The starting design was a 123-residue nanobody (VHH) modelled against the thiamine biosynthesis protein ThiS from Planctomycetota. All structures and binding effects described here were predicted, not measured.

Target sequence: MLSLTINGKKREFAAGLIKATLSSLLDELGINHATIVAEVDGEIIKRQDFDETKLSSGQRIELVRFVGGG

Starting nanobody: QLQLQESGPGLVKPSETLSLTCTVSGGSVTNRRVVWSWIRQPPGKGLEWIGHIYYDGDTDYNPSLENRVTISVDTSKNQFSLKLSSVTAADTAVYYCARLTVRARGEDGFDYRGQGTLVTVSS

Modelled complex:
């Protein structure tokens, strides 16, 4: 069970979330990585680092879409 | 109070390089909690994201433009800049510099942007 606060709302994910990385979270949420800026516990995460950013229960994640792509 | 101001030539010839600078006052370009961006709006069209520069100088560019775009930061002048090479008439647009913060939950995520500057690509 991975428990996160995403954009101010608590979310829980089954233990089967592969790797528990920011990249895998975005894939689970159906979010195009190139359309958002992400912050984990107050730190901006560059898009190039999404695959290597590991998540733990209790973290606060902020996702903001920056321009509509279509 | 944070203010952003675009500056640069308003007329650029085809095949040349469009060059703009954003001067930031009331805040720092090295702020780790924000991302600095260039966006543009061609006449009669929606906003198009050009790219970001992060607090440490790393960049992320719109894939459709990435081979022509360079964004850089000059921390001593508290400025960040855009160069767009090999311009055509399709690059005519109002160009904005902007600050993006994850705490601004607006439609496009930008909480501050400049007034915009029209750049026309014409011979």
């Amino acid at each position: 069970m991975l428990s996160l606060t995403i954009n101010g709302k608590k979310r829980e994910f089954a233990a089967g979330l592969i790797k528990a990385t920011l990249s895998s979270l975005l894939d689970e949420l159906g979010i195009n990585h190139a359309t958002i800026v992400a912050e984990v516990d107050g730190e901006i995460i560059k898009r190039q680092d999404f695959d290597e950013t590991k998540l733990s229960s209790g973290q606060r994640i902020e996702l903001v879409r920056f321009v509509g792509g279509g | 109070q944070l203010q952003l101001q675009e500056s640069g030539p308003g007329l650029v010839k085809p095949s040349e390089t469009l060059s703009l600078t954003c001067t930031v006052s009331g805040g720092s370009v090295t702020n780790r909690r924000v991302v600095w961006s260039w966006i543009r709006q061609p006449p009669g069209k929606g906003l198009e994201w050009i790219g970001h520069i992060y607090y440490d100088g790393d960049t992320d560019y719109n894939p459709s433009l990435e081979n022509r775009v360079t964004i850089s930061v000059d921390t001593s002048k508290n400025q960040f800049s855009l160069k767009l090479s090999s311009v055509t008439a399709a690059d005519t647009a109002v160009y904005y510099c902007a600050r993006l913060t994850v705490r601004a939950r607006g439609e496009d995520g930008f909480d501050y942007r400049g007034q915009g500057t029209l750049v026309t690509v014409s011979s």

Numbering runs sequentially along each chain and follows no antibody scheme. The nanobody covered a hydrophobic patch formed by target Val37, Val64, Phe66 and Val67, using framework Trp49, CDR2 His52, and CDR3 Leu100, Val102 and Phe110. Nearby, binder Val35 and Tyr54 rested on target Ile44. Salt bridges flanked this core: CDR1 Arg32 and Arg33 paired with target Glu43 and Glu39, while CDR2 Asp56, Asp58 and Asp60 met target Lys46 and Arg47. Each mutant was compared with the parent, meaning the best design up to that point.

## Mutant 1: D60E

D60E lengthened the CDR2 aspartate that formed a salt bridge with target Arg47. With the parent as the baseline, it left predicted affinity about level and was not kept. Glu60 lay against that arginine and hydrogen-bonded to its backbone, while binder Val35 lost contact with target Ile44. The gains and losses may have cancelled.

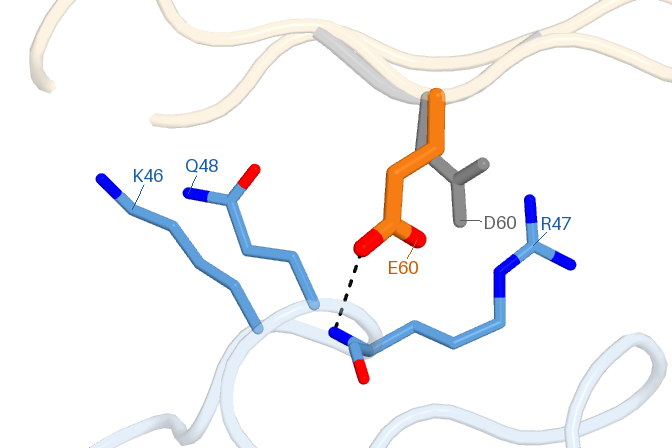
D60E beside target Lys46, Arg47 and Gln48, with the old side chain in gray, the new one in orange and target residues in blue. Dashes in these pictures mark polar contacts in a single prediction; the description keeps to bonds found in a majority of the models.

## Mutant 2: D56E

D56E extended another CDR2 aspartate, this one paired with target Lys46. The modelled complex seemed more loosely bound, and the parent stood. The mutant could not be placed reliably on the target. Because the charge was unchanged, the shorter side chain probably suited this site better.

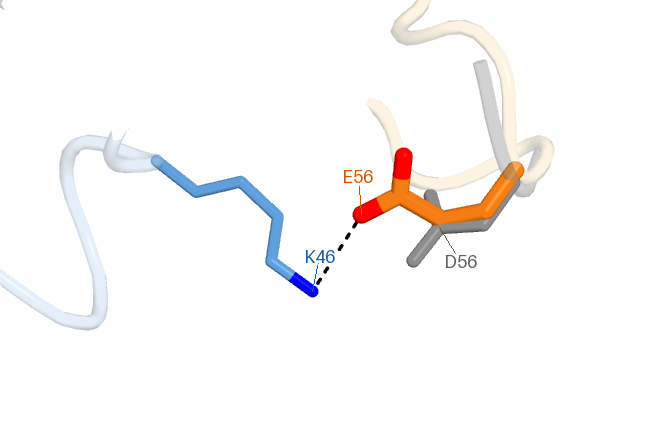
D56E beside target Lys46.

## Mutant 3: Y54V + D60T + R103L + R105K

In CDR2, Tyr54 lay against target Ile44 and Lys46, and Asp60 paired with target Arg47. In CDR3, Arg103 had no stable contact and Arg105 grazed target Asn7. For this mutant, the predicted strength of binding shrank sharply, and it was dropped. No dependable pose emerged, although losing both an aromatic ring and a salt bridge was a plausible cause.

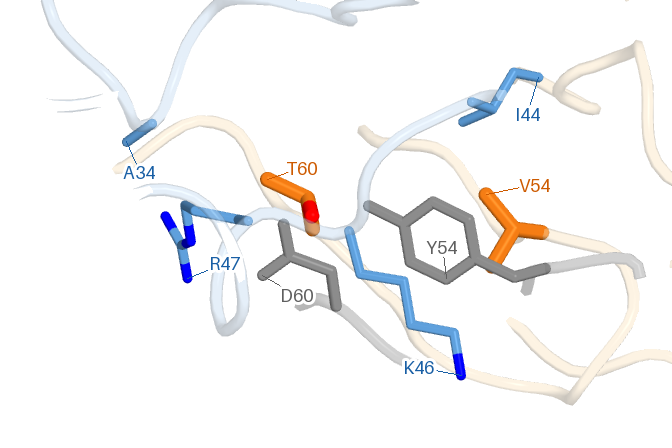
Y54V and D60T with target Ala34, Ile44, Lys46 and Arg47.

## Mutant 4: R33N + Y54E + V102T + D108I

Binder Arg33 bridged to target Glu39, and Tyr54 covered target Ile44 and Lys46. Binder Val102 sat among target Val37, Glu39, Glu62 and Val64, while Asp108 skimmed target residues 65 to 67. The mutations greatly lowered predicted affinity relative to the parent, which was retained. The binding geometry was uncertain, but removing a charge pair while making two packing residues more polar may have been responsible.

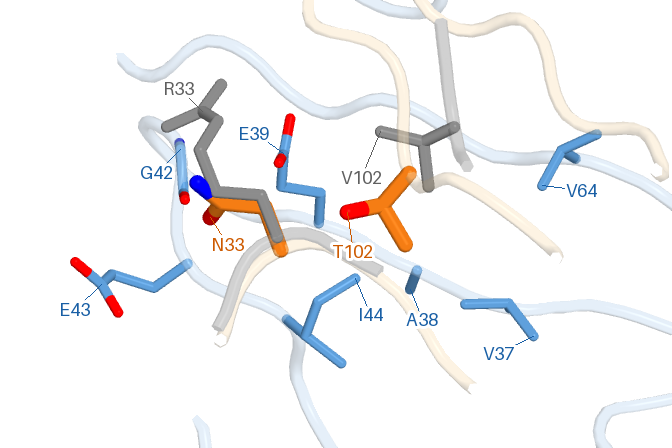
V102T and R33N laid onto the parent's pose, near target Val37, Glu39, Gly42, Ile44 and Val64.

## Mutant 5: R105G

R105G removed a CDR3 side chain that only brushed target Asn7. The modelled complex seemed about as tightly bound, and the parent stayed. Gly105 made no lasting contact, and binder Gly109 lost its backbone hydrogen bond to target Arg65. The arginine apparently contributed little in this parent.

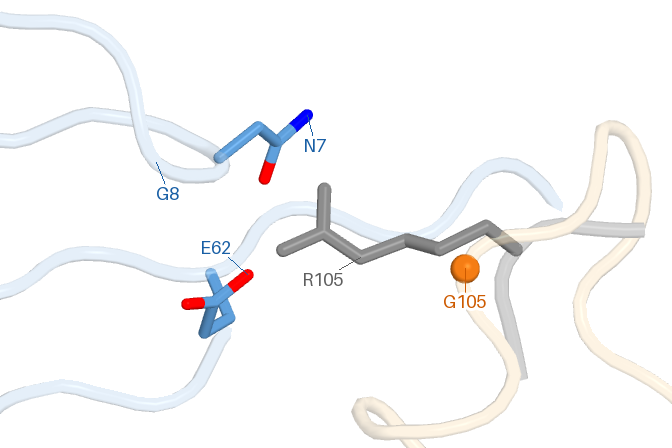
R105G near target Asn7, Gly8 and Glu62.

## Mutant 6: R33L + D58W + E107T + F110V

Binder Arg33 and Asp58 formed salt bridges with target Glu39 and Lys46, respectively. In CDR3, Glu107 grazed target Arg65, and Phe110 rested on target Phe66 and Val67. Predicted binding strength shrank, and the set was discarded. The new contacts could not be assigned, though lost charge pairing and a smaller residue at position 110 were both possible causes.

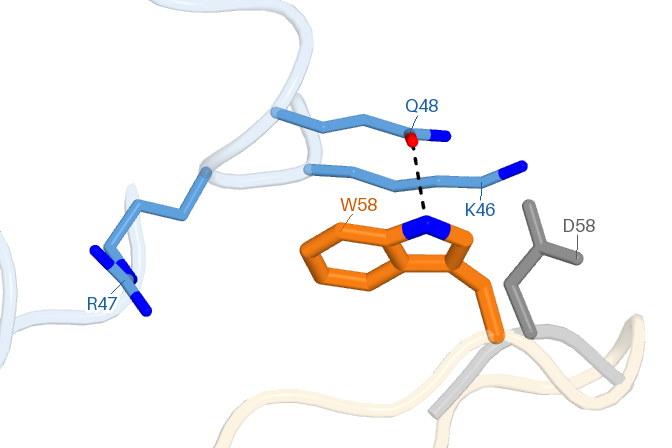
D58W with target Lys46, Arg47 and Gln48.

## Mutant 7: F110Y

F110Y added a hydroxyl to the CDR3 ring that lay on target Phe66 and Val67. It raised predicted affinity above the baseline, and the mutant became the parent. Tyr110 still leaned on target Phe66 and now hydrogen-bonded to its backbone. The likely benefit was a polar anchor added to an existing aromatic contact.

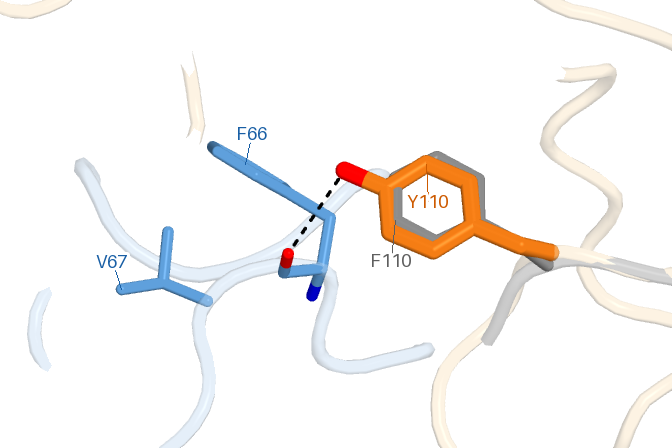
F110Y with target Phe66 and Val67.

## Mutant 8: D60E

D60E again replaced the aspartate paired with target Arg47, now with binder Tyr110 present. The modelled complex seemed more tightly bound, and the mutation was carried forward. Glu60 exchanged the salt bridge for a hydrogen bond to the arginine's backbone, and binder Leu100 regained contact with target Val64. Since the same backbone bond brought no gain in mutant 1, the benefit probably depended on how the rest of the interface sat.

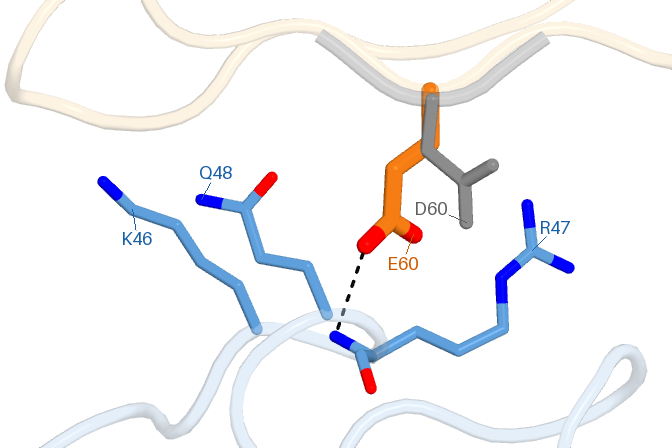
D60E with target Lys46, Arg47 and Gln48.

## Mutant 9: R33Y + D56G + D58K + E60G

Binder Arg33 engaged target Glu39 and Gly42. In CDR2, Asp56 and Asp58 paired with target Lys46, and Glu60 bonded to the backbone of target Arg47. Predicted binding strength fell steeply, and the parent was retained. No reliable pose was obtained. Stripping the acids from CDR2 and adding a lysine probably left it mismatched with this basic stretch of the target.

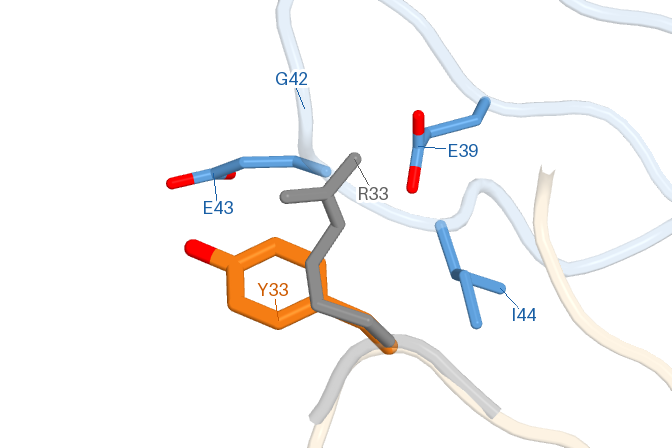
R33Y laid onto the parent's pose, near target Glu39, Gly42, Glu43 and Ile44.

## Mutant 10: V102P

V102P replaced a CDR3 valine that touched target Glu39, Glu62 and Val64. Predicted affinity stayed near the baseline, and the parent was unchanged. Pro102 lay against target Glu39 and Ile44, while binder Arg103 picked up target Glu62. The packing appeared to have been redistributed without net benefit.

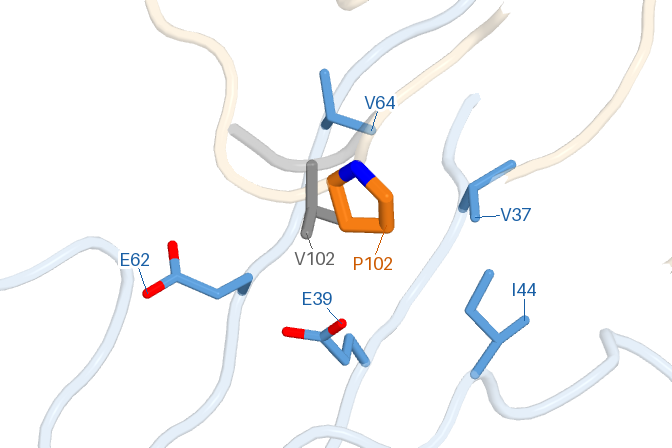
V102P among target Val37, Glu39, Ile44, Glu62 and Val64.

## Mutant 11: Y54F + L100I + V102P + E107P

Binder Tyr54 covered target Ile44 and Lys46, and Leu100 sat on target Val37, Val64 and Phe66. Binder Val102 touched target Glu39, Glu62 and Val64, while Glu107 grazed target Arg65. The modelled complex seemed more tightly bound, and this mutant became the parent.

Phe54 and Ile100 kept the same partners, Pro102 met target Glu39 and Ile44, and Pro107 had no stable contact. Binder Val35 and Leu47 gained contact with target Ile44 and Val67, respectively, and binder Trp49 formed a backbone hydrogen bond with target Gly68. Binder Gly109 and Tyr110 lost their bonds to the backbone of target Arg65 and Phe66. The gain may have reflected a reseating of the nanobody, which could not be credited to any one mutation.

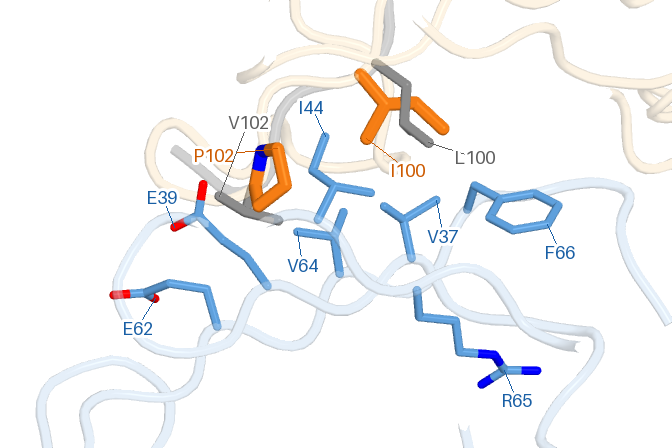
V102P and L100I with target Val37, Glu39, Ile44, Val64 and Phe66.

## Mutant 12: T101N

T101N altered a CDR3 residue in marginal contact with target Val64. The predicted strength of binding persisted, and the parent stayed. Asn101 was equally peripheral, which probably explained the tolerance. Binder Arg33 lost its salt bridge to target Glu39 at no evident cost.

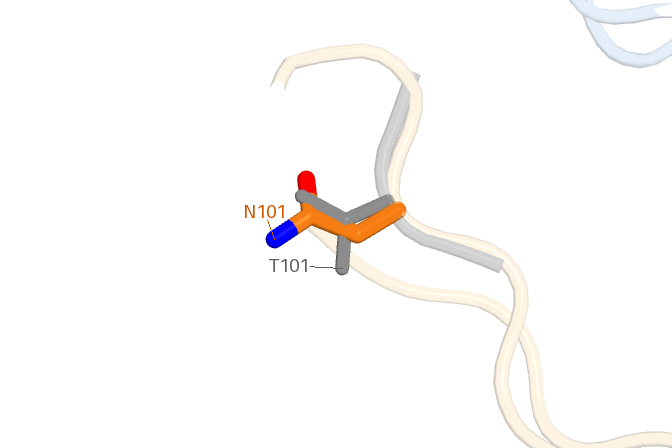
T101N, with no target residue close enough to be drawn.

## Mutant 13: P107E

P107E restored the original glutamate at a CDR3 position where proline had no regular target partner. It kept predicted affinity at about the baseline and was not adopted. Glu107 also found no partner, suggesting that proline here was not needed for the gain in mutant 11.

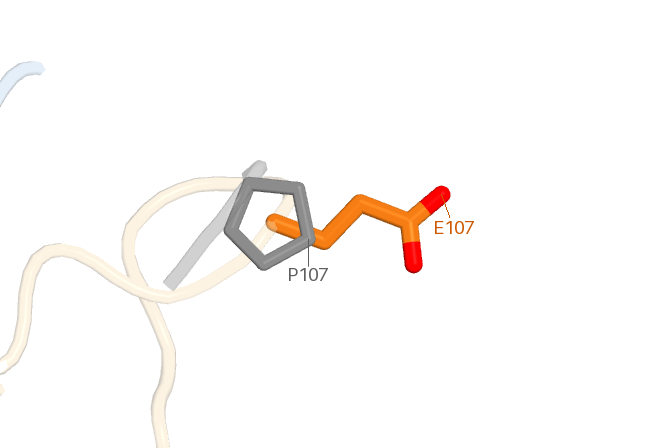
P107E, with no target residue near enough to be shown.

## Mutant 14: R33L + I100T + R105K + Y110K

Binder Arg33 paired with target Glu39, and Arg105 now bridged to target Glu62 while touching target Asn7 and Val64. Binder Ile100 and Tyr110 covered the hydrophobic patch, the latter also bonding to the backbone of target Val67. The modelled complex seemed far more loosely bound, and the set was dropped. Leu33 and Thr100 made only glancing contacts, Lys105 and Lys110 made no stable ones, and binder Trp49 lost target Gly68 and Gly69. Charge pairing and hydrophobic packing had apparently weakened together.

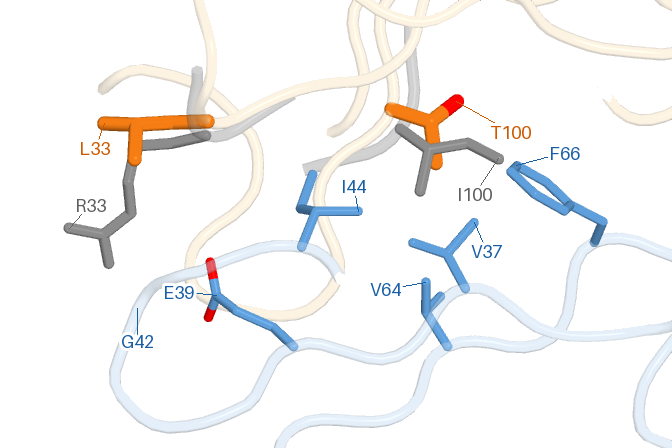
R33L and I100T with target Val37, Glu39, Gly42, Ile44, Val64 and Phe66.

## Mutant 15: E60Y + I100V + R103Y + G109E

Binder Glu60 held target Arg47 through both side chain and backbone, and Ile100 sat on the hydrophobic patch. Binder Arg103 touched target Glu62 near the like-charged target Arg60, while Gly109 skimmed target residues 64 to 66. Predicted binding strength shrank greatly, and the parent stood. The pose was too uncertain to interpret, but the lost acid, the smaller core residue or a side chain replacing glycine could each have contributed.

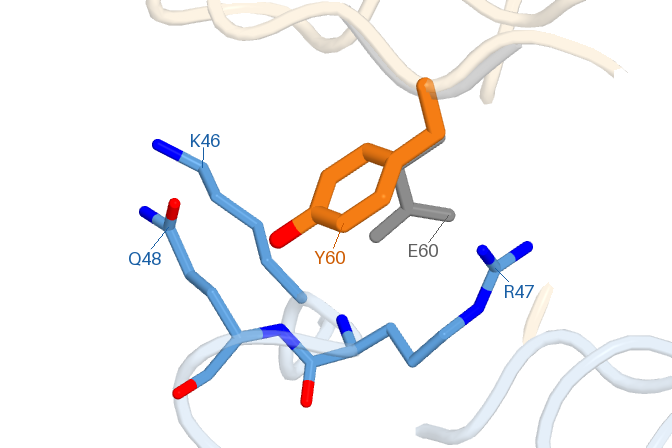
E60Y laid onto the parent's pose, beside target Lys46, Arg47 and Gln48.

## Mutant 16: F54Y + R105G + D108G + G109H

Binder Phe54 rested on target Ile44 and Lys46. In CDR3, Arg105 paired with target Glu62, Asp108 shared a backbone hydrogen bond with target Val67, and Gly109 lay lightly along target residues 64 to 66. The mutations lowered predicted affinity far below the baseline and were not kept.

Tyr54 retained its packing, but Gly105 scarcely reached target Glu62. Gly108 and His109 both made backbone bonds to target Arg65, and binder Trp49 lost its bond to target Gly68. CDR3 had probably shifted, and losing Arg105 may have mattered more than in mutant 5, whose parent hardly used it.

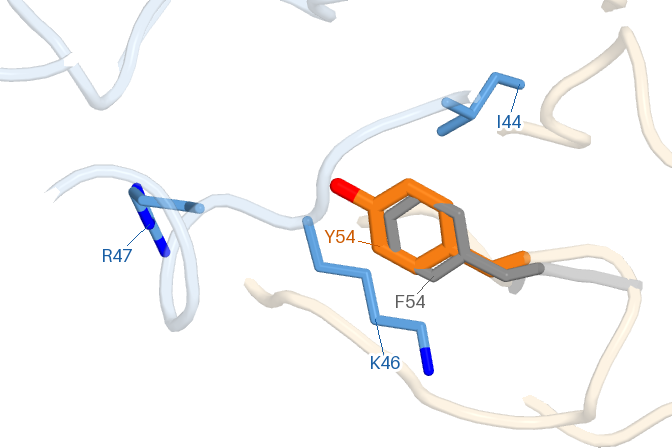
F54Y with target Ile44, Lys46 and Arg47.

## Mutant 17: H52I + D58Y + T101Y + R105T

Binder His52 touched target Val37 and Phe66, and Thr101 grazed target Val64. Binder Asp58 and Arg105 bridged to target Lys46 and Glu62, respectively. The modelled complex seemed more loosely bound, and the parent remained. Ile52 kept only target Phe66, Tyr58 lay on target Lys46 and Gln48, and Tyr101 and Thr105 made little or no contact. Binder Arg33 also lost its salt bridge, so the new packing probably failed to offset the lost charge pairs.

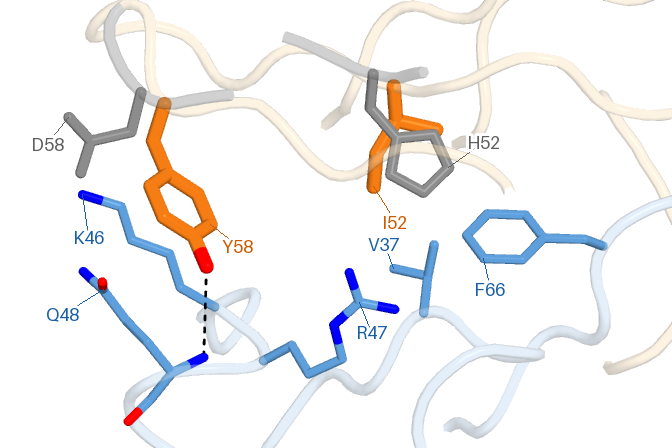
D58Y and H52I with target Val37, Lys46, Arg47, Gln48 and Phe66.

## Mutant 18: F54Y + E60D + A104S + G109E

In CDR2, Phe54 covered target Ile44 and Lys46, and Glu60 held target Arg47. In CDR3, Ala104 had no stable contact and Gly109 skimmed target residues 64 to 66. Predicted binding strength shrank sharply, and the set was discarded.

Tyr54 and Ser104 changed little locally, and Asp60 kept only the salt bridge. Glu109 pressed against target Arg65 and Phe66, while binder Trp49 lost its bond to target Gly68. Crowding at position 109 would fit this result and those of mutants 15 and 16, although that change was never isolated.

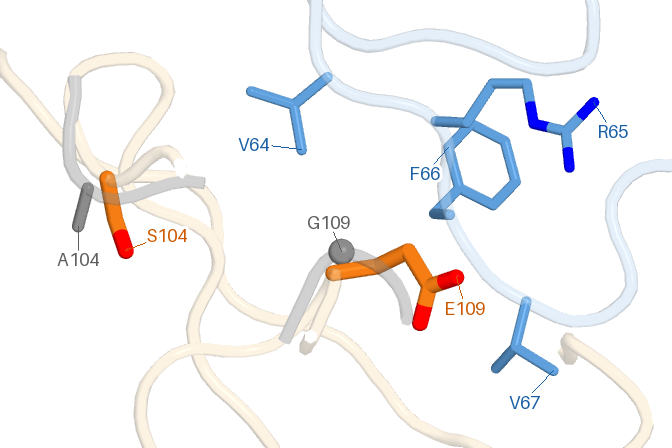
G109E and A104S with target Val64, Arg65, Phe66 and Val67.

## Mutant 19: F54Y + I100L + T101N + A104F

Binder Phe54 lay on target Ile44 and Lys46, and Ile100 on target Val37, Val64 and Phe66. Binder Thr101 brushed target Val64, and Ala104 had no regular partner. The mutations raised predicted affinity over the parent and were kept.

Tyr54 and Leu100 preserved those contacts, while Asn101 and Phe104 only grazed target Val64. Binder Tyr110 recovered its bond to the backbone of target Phe66, but the contacts gained by binder Val35, Leu47 and Trp49 in mutant 11 disappeared. These exchanges did not clearly explain the gain. The result did suggest that F54Y alone had not caused the losses in mutants 16 and 18.

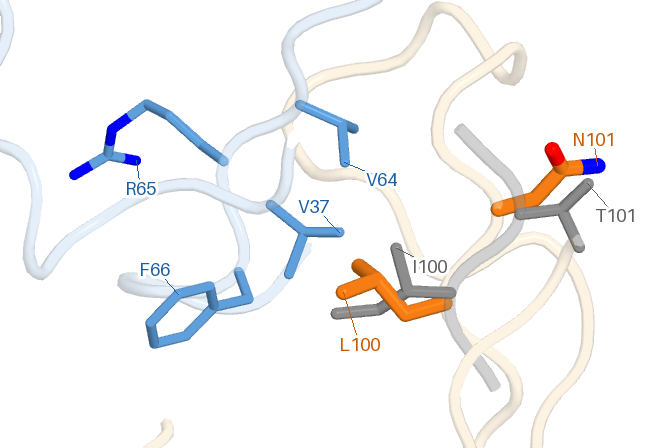
I100L and T101N with target Val37, Val64, Arg65 and Phe66.

## The best design and the target's preferences

Mutant 19 ranked highest, with a confidently modelled interface and far better predicted binding than the starting design. It differed from the start by D60E + T101N + V102P + A104F + E107P + F110Y.

Final nanobody: QLQLQESGPGLVKPSETLSLTCTVSGGSVTNRRVVWSWIRQPPGKGLEWIGHIYYDGDTEYNPSLENRVTISVDTSKNQFSLKLSSVTAADTAVYYCARLNPRFRGPDGYDYRGQGTLVTVSS

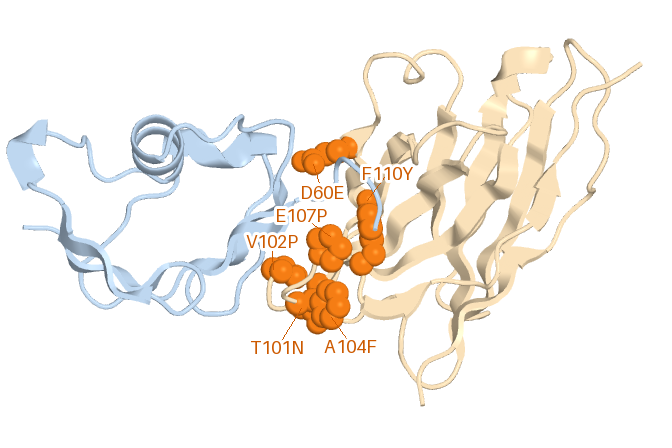
The whole final complex, with the target in pale blue, the binder in pale orange and side chains that differ from the start as orange spheres.

The predictions favored a hydrophobic center bordered by matched charges. At the center, binder position 100 accepted leucine or isoleucine against target Val37, Val64 and Phe66, alongside binder Trp49 and His52. Position 54 accepted tyrosine or phenylalanine over target Ile44 and Lys46, and position 102 took valine or proline. At position 110, tyrosine was preferred to phenylalanine, probably because it could also bond to the target backbone.

At the border, the predictions favored an acidic CDR2 facing target Lys46 and Arg47: aspartate at 56 and 58 and, once Tyr110 was present, glutamate at 60. Binder Arg33, Arg103 and Arg105 complemented target Glu39 and Glu62 in the best design, while positions 101 and 107 tolerated the single mutations tried. The predictions argued against lengthening binder Asp56 and, on the weaker evidence of combined mutations, against removing Arg33 or the CDR2 acids, making the core residues smaller or charged, or replacing Gly109 with a larger residue.